Interviewer: How does a nanobody grip a surface where aromatic and aliphatic side chains lie among charges of both signs? That is the problem posed by this site on a bacterial DUF5678 domain-containing protein.

The target sequence is MLKRGTPEFERYWEDQEWALDHYTELMAQYLDQWVAVVNKQVVAAGEGIKEARRVAKEKTGEEHIPVIFLEGSFRVY

The starting nanobody is QVQLQESGGGLVQAGGSLRLSCAASGRPLSAYAMGWFRQAPGKEREFVAAIIVRDGSTKYVDSVKGRFTISRDNSKNTVYLEMNSLKPEDTAVYYCGAGVPYDDVLPDENFYFYWGQGTQVTVSS

The two are predicted to dock like this:
Amino acid sequence: MLKRGTPEFERYWEDQEWALDHYTELMAQYLDQWVAVVNKQVVAAGEGIKEARRVAKEKTGEEHIPVIFLEGSFRVY
Amino acid sequence: QVQLQESGGGLVQAGGSLRLSCAASGRPLSAYAMGWFRQAPGKEREFVAAIIVRDGSTKYVDSVKGRFTISRDNSKNTVYLEMNSLKPEDTAVYYCGAGVPYDDVLPDENFYFYWGQGTQVTVSS
């Protein structure tokens, strides 16, 4: 379980914030994909949240990884 | 950063209804899962309901199923909790939270990183 005050909690929060702050840039690269973020980098991407998280866990060994969907703009399409 | 502001709380008789609102600013709430949690005096904050805003999927604690409905209005950047058939045990301060939890941890408050200040709901018998 993720617990406040641990390094794992802080990294999860920071990676989530990084992804949301860079949403437009990430969308340009990963349109309509789920991206898993560790240490402020995309470490896996795919069409499914579980697959993206699984690949990211294999690469990094982290237990809790934020996975964000990069949806195309409703206005653009 | 996102700021959350709850409203709609108040005093209501048992069997009554209230609609809580959670207005978000700073980022579109479509980037988040949004959750309602409540805390009664002397108790830990407990999960009530959540919505994954992107796809509209919801989860509820068993004690409120059939009585409470969580919904969203993306044009107002707002999430609602419609509470019907209220009981005295629903009395609490209700908080909305925002974060990026995944399916298995949607009820876990530690995956919500932004919180409002809360709105009091009091249900009298």

Designer: It has to cover the oily patches while leaving buried polar groups with partners. Every structure here is predicted, and the verdicts on binding are computed from those structures, not measured. Numbering runs sequentially along each chain, without an antibody scheme.

At the start, binder CDR1 meets target E17, D21 and L20, while CDR2 reaches F69 and E71. CDR3 spans the target helix bearing F9, Y12, W13 and Q16, and also touches the N-terminal loop, R53 and H64.

Interviewer: What happens with G99->M + V100->T + P107->D + F113->L in CDR3?

Designer: This mutant is predicted to boost binding and becomes the template, the design that subsequent substitutions build on and are compared with. V100 hydrogen-bonded through its backbone to target Y12 and Q16. T100, similar in shape but bearing a hydroxyl, bonds to Q16 and rests against L20 and I68. L113 keeps target W13 and Q16 but gives up F9 and Y12. Neither M99 nor D107 makes lasting contact.

The pose also shifts: binder P101 gains target W34 and R53, and binder Y102 gains Y12, while binder R27 loses its salt bridge to E17. No single substitution can take the credit.

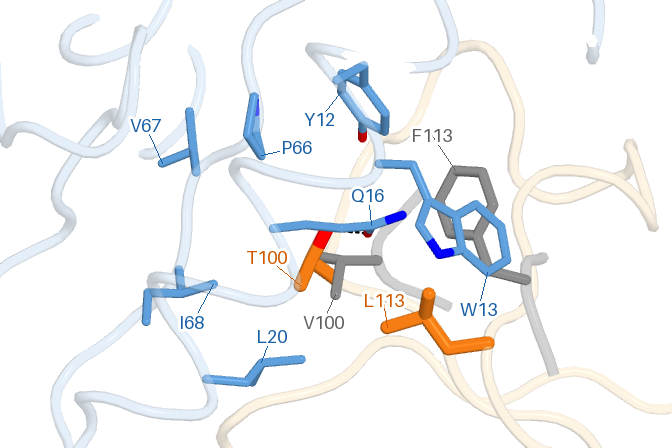
V100->T and F113->L near target W13, Q16, L20 and I68, with old side chains gray, new ones orange and target residues blue. In every panel, a dashed line is a polar contact in that particular model; the text goes by what most predictions agree on, which may be fewer bonds.

Interviewer: How about R27->W in CDR1?

Designer: Predicted binding is essentially unchanged, so the template keeps R27. The arginine lies against target L20 and hydrogen-bonds to its backbone, whereas tryptophan leans on Y23. One contact may simply compensate for the other.

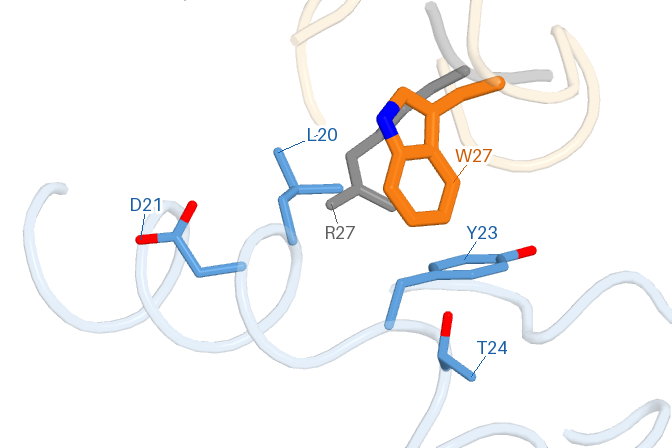
R27->W beside target L20, D21 and Y23.

Interviewer: And Y102->G in CDR3?

Designer: That is computed to be unfavorable, and Y102 stays. The tyrosine fits against target Y12, R53 and H64 and hydrogen-bonds to H64. Glycine only grazes I49, R53, I65 and V67. Binder D103 picks up H64, but binder P101 loses its backbone bond to R53. Removing the ring probably both empties space and loosens the loop.

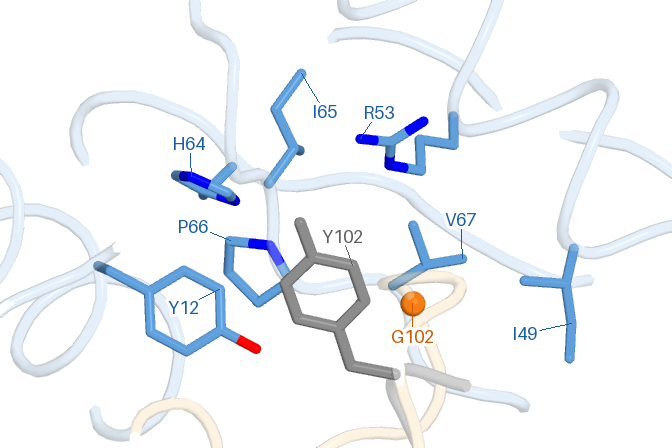
Y102->G among target Y12, R53 and H64.

Interviewer: What does Y112->F + L113->F do?

Designer: The calculation is indifferent, and the template stands. Binder position 112 hardly meets the target with either ring. F113 regains target F9 and Y12 alongside W13 and Q16, and binder F111 recovers H64. The wider contact brings no predicted gain, suggesting that leucine already covers enough here.

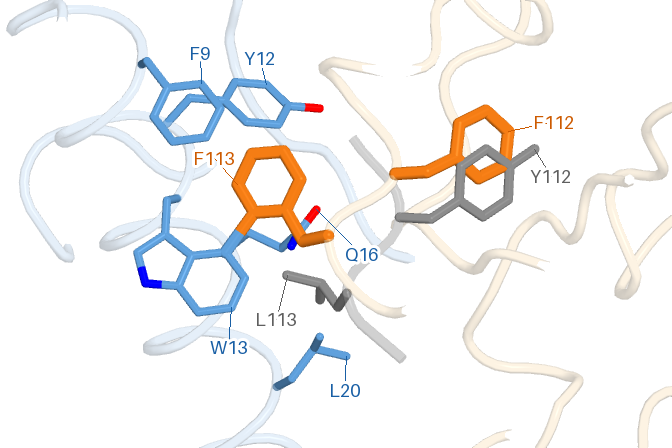
Y112->F and L113->F near target F9, Y12, W13 and Q16.

Interviewer: Suppose two positions revert, with M99->G + T100->V?

Designer: The reversion is strongly disfavored by the calculation and is dropped. No reliable bound arrangement emerges, so I can reason only from the template's contacts. Valine lacks the hydroxyl that T100 can offer target Q16, and glycine may make CDR3 more flexible, although M99 has no persistent target partner. The starting nanobody has both G99 and V100, so their effect seems to depend on the rest of the loop.

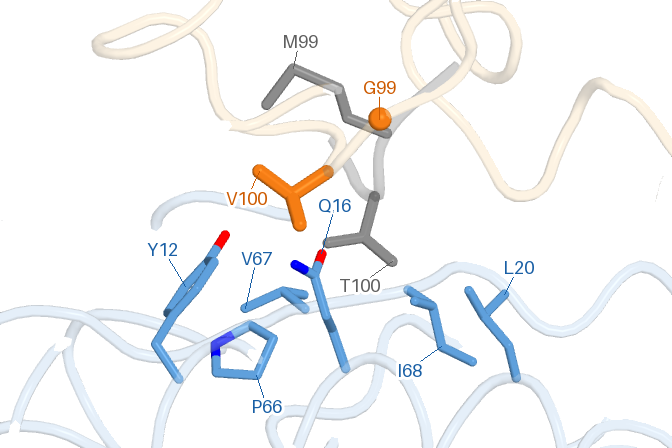
M99->G and T100->V, laid onto the template's pose, near target Q16, L20 and I68.

Interviewer: What about R27->N + P28->Y + A31->I + Y102->L?

Designer: Together they are predicted to diminish binding sharply, and none is kept. In the template's CDR1, R27 meets target L20, P28 touches F74 and A31 sits against Y23. Larger residues at 28 and 31 could crowd that surface, while L102 cannot reproduce tyrosine's hydrogen bond to target H64. With the mutant's placement uncertain, these remain possibilities.

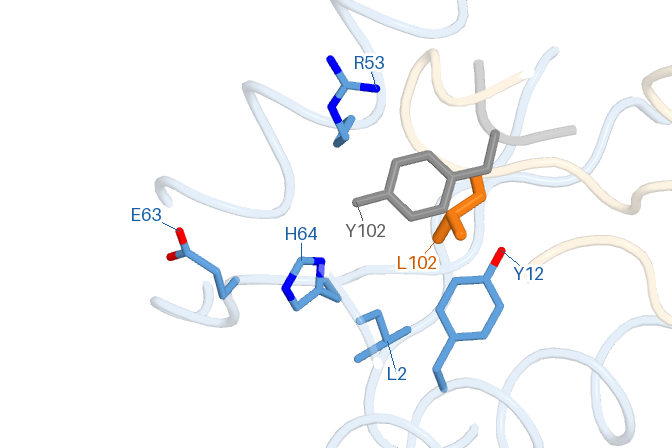
Y102->L near target Y12, R53 and H64.

Interviewer: How does N110->I + F111->E fare in CDR3?

Designer: It is computed to be highly unfavorable, yields no dependable complex and is set aside. Binder N110 hydrogen-bonds to target R4, which an isoleucine side chain cannot do. Binder F111 nestles among target L2, F9 and Y12, where glutamate would put a charge into an oily patch. Either mismatch could be responsible.

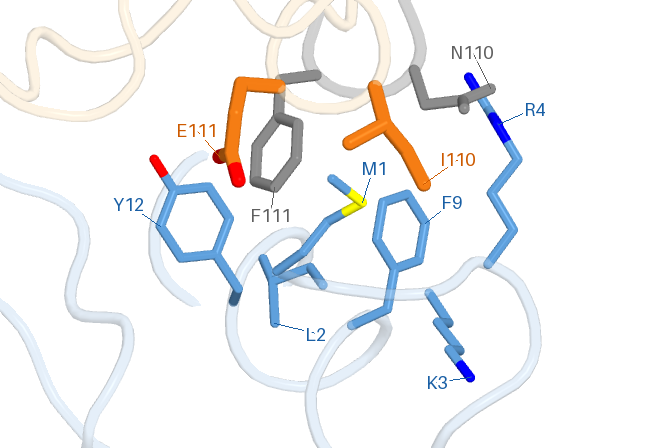
N110->I and F111->E near target L2, R4, F9 and Y12.

Interviewer: And N110->D alone?

Designer: This substitution is favored by the calculation and enters the template. Aspartate is about the size of asparagine but negatively charged. Hydrogen bonding to target R4 gives way to a salt bridge, and the residue now touches F9 as well. Since nothing else is substituted, the gain belongs to D110, most plausibly through charge pairing.

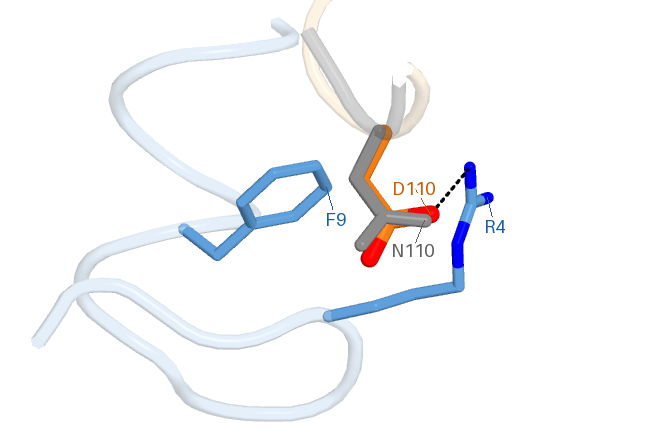
N110->D beside target R4 and F9.

Interviewer: What comes of Y32->H + P101->D + Y102->L + D110->A?

Designer: Predicted binding falls steeply, so the template is retained. Binder Y32 normally covers target L20, and P101 lies against W34 and I68. Histidine and aspartate make those spots more polar, L102 forfeits the bond to target H64, and A110 removes the charge facing R4. The model cannot place this mutant with confidence, and the causes cannot be separated.

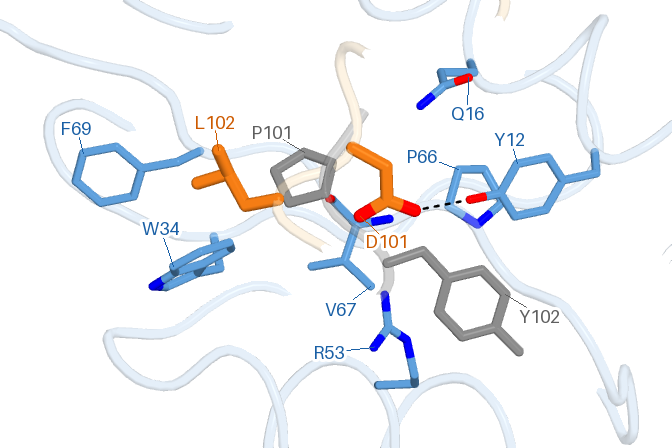
P101->D and Y102->L near target Y12, W34 and R53.

Interviewer: What if the pair is Y32->E + Y112->N?

Designer: The calculation strongly disfavors it, finding no trustworthy pose, and it goes no further. Glutamate is a poor chemical match for target L20, which the Y32 ring covers in CDR1. Binder Y112 only brushes target W13, but it might support the shape of CDR3, so I cannot blame position 32 alone.

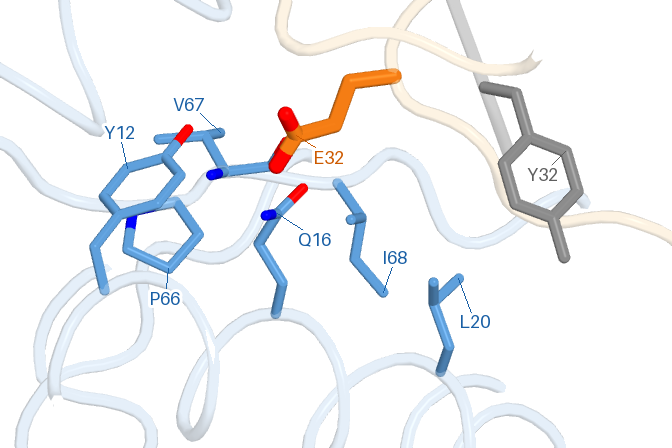
Y32->E, laid onto the template's pose, near target Q16, L20 and I68.

Interviewer: How about P28->T + P101->D?

Designer: This mutant is predicted to diminish binding greatly, and both prolines stay. In this template, binder P28 contacts target Y23 and Y77. P101 contacts target W34 and I68, with a backbone hydrogen bond to R53. Proline both restrains a loop and presents a nonpolar ring to aromatic neighbors. Polar replacements may sacrifice both roles, though there is no settled structure to check.

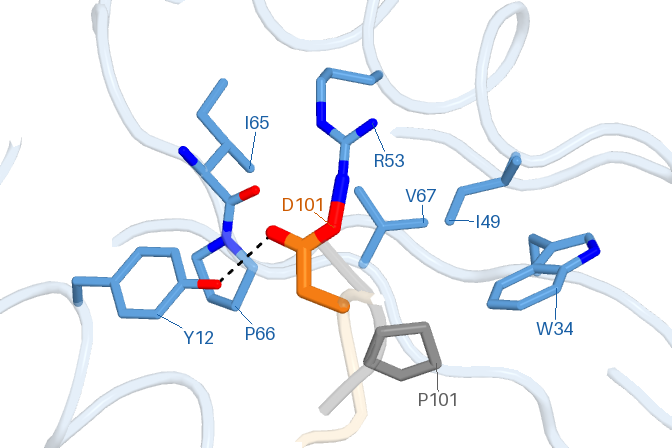
P101->D near target W34, R53 and V67.

Interviewer: And P101->Y + D110->L?

Designer: That too is computed to be very unfavorable and is discarded, with its docking unresolved. Tyrosine may be too bulky for proline's place beside target W34, and leucine cannot form the salt bridge to target R4. Added hydrophobic surface apparently does not make up for what is removed.

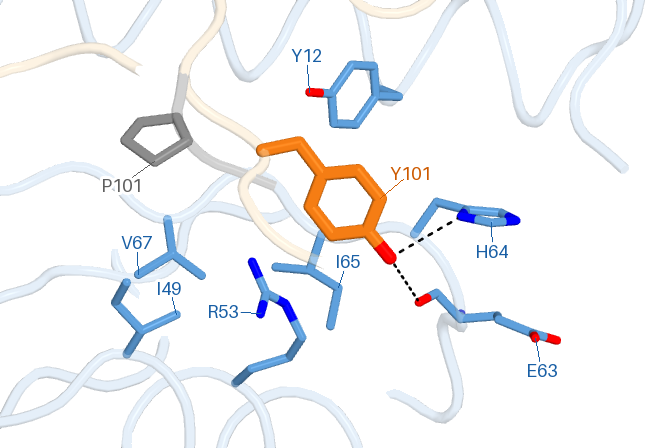
P101->Y near target Y12, I49, R53 and H64.

Interviewer: What is the result of G26->A + T100->G + D110->L + Y112->T?

Designer: A large loss of binding is predicted, without a credible complex, and the template holds. Binder G26 and Y112 only skim target Y77 and W13, respectively. The more evident costs are at T100, whose side chain meets target Q16, L20 and I68, and at D110, which pairs with R4. That is an inference from the old contacts alone.

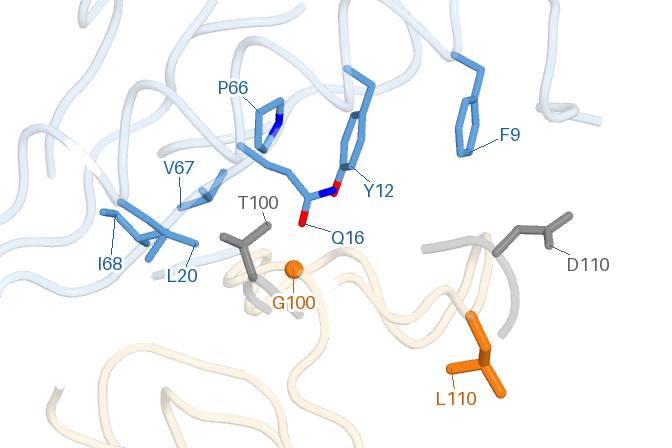
T100->G and D110->L, laid onto the template's pose, near target F9, Q16, L20 and I68.

Interviewer: What about Y32->R + P101->I + F111->Y + Y112->S?

Designer: The combination is heavily disfavored by the calculation and is not adopted. Arginine brings a charge toward target L20, isoleucine removes proline's restraint beside W34, and Y111 adds a hydroxyl to the ring lodged among L2, F9 and Y12. S112 shrinks a peripheral residue. No convincing pose shows which of these matters.

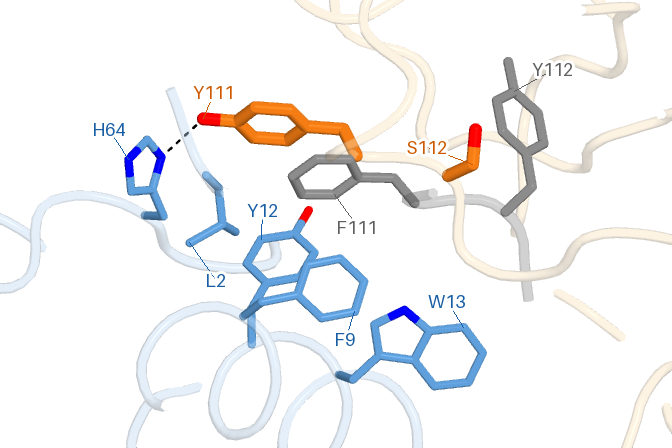
F111->Y and Y112->S near target L2, F9, Y12 and W13.

Interviewer: How does Y32->F + D103->Y turn out?

Designer: It is predicted to boost binding substantially and becomes the template. F32 covers target L20 as tyrosine did, minus the hydroxyl. Binder D103 in CDR3 was only faintly in touch with target K50, and Y103 has no stable partner. Elsewhere, binder Y114 gains contact with L20. A more nonpolar cover for that leucine may help, but the contacts do not explain so large a gain, and either substitution could contribute.

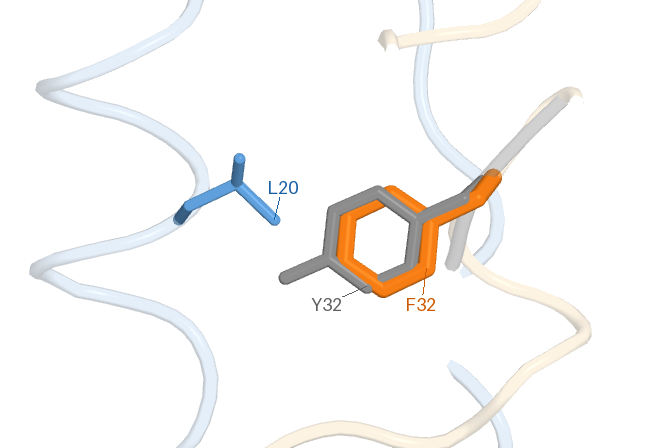
Y32->F beside target L20.

Interviewer: And Y102->I + D110->G + Y112->S + L113->T?

Designer: These are computed to be severely unfavorable, and none carries forward. They remove the tyrosine that bonds to target H64, the carboxylate facing R4 and the leucine against W13 and Q16, besides trimming the marginal Y112. The mutant has no well-defined binding mode, perhaps because several CDR3 supports go at once.

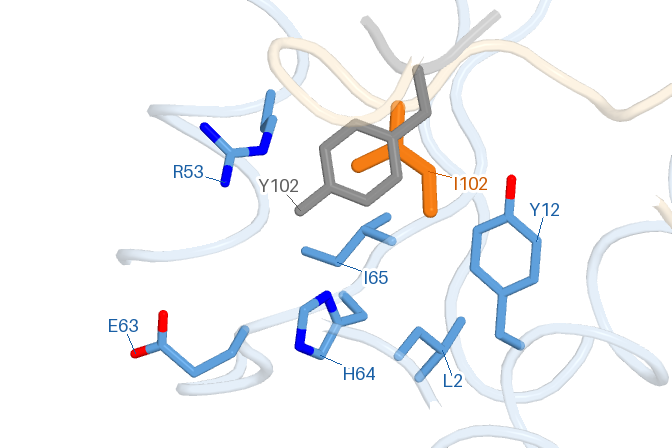
Y102->I near target Y12, R53 and H64.

Interviewer: What does R54->A do in CDR2?

Designer: It leaves predicted binding about level, so R54 remains. Alanine still touches target W34 and F69, and binder S30 gains contact with E71. The long, charged side chain therefore seems dispensable in this pose.

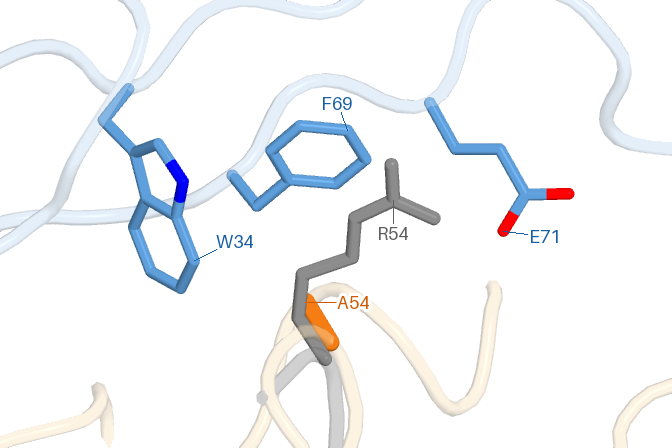
R54->A near target W34, F69 and E71.

Interviewer: Which design comes out best overall?

Designer: The one carrying Y32->F + G99->M + V100->T + D103->Y + P107->D + N110->D + F113->L. It is strongly favored over the start by the calculation, and its interface is predicted with confidence.

Its sequence is QVQLQESGGGLVQAGGSLRLSCAASGRPLSAFAMGWFRQAPGKEREFVAAIIVRDGSTKYVDSVKGRFTISRDNSKNTVYLEMNSLKPEDTAVYYCGAMTPYYDVLDDEDFYLYWGQGTQVTVSS

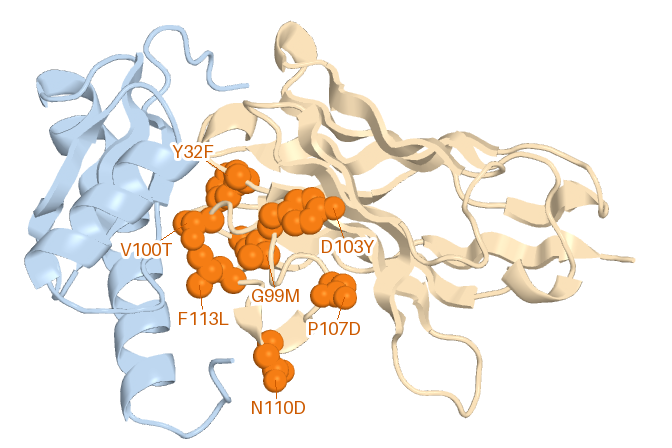
The final complex, with the target pale blue, the binder pale orange and side chains that differ from the start as orange spheres.

Interviewer: So what does this target want from a binder?

Designer: The predictions favor an interface carried mainly by CDR3. The clearest evidence, from single substitutions, supports aspartate at binder position 110 against target R4, and tyrosine at 102 among Y12, R53 and H64.

Combined substitutions suggest the rest: threonine at 100 for target Q16, proline at 101 beside W34, phenylalanine at 111 among L2, F9 and Y12, and a hydrophobic residue at 113 against W13. In CDR1, the favored design has phenylalanine at 32 over target L20 and compact residues at 28 and 31 against Y23. Positions 27 and 54 each tolerate a very different side chain. M99, Y103 and D107 accompany gains without a clear contact role.

The predictions argue against stripping the side chain from 102 and, less directly, against placing charges on the hydrophobic patches, replacing the proline at 101 or removing the polar partner of target R4.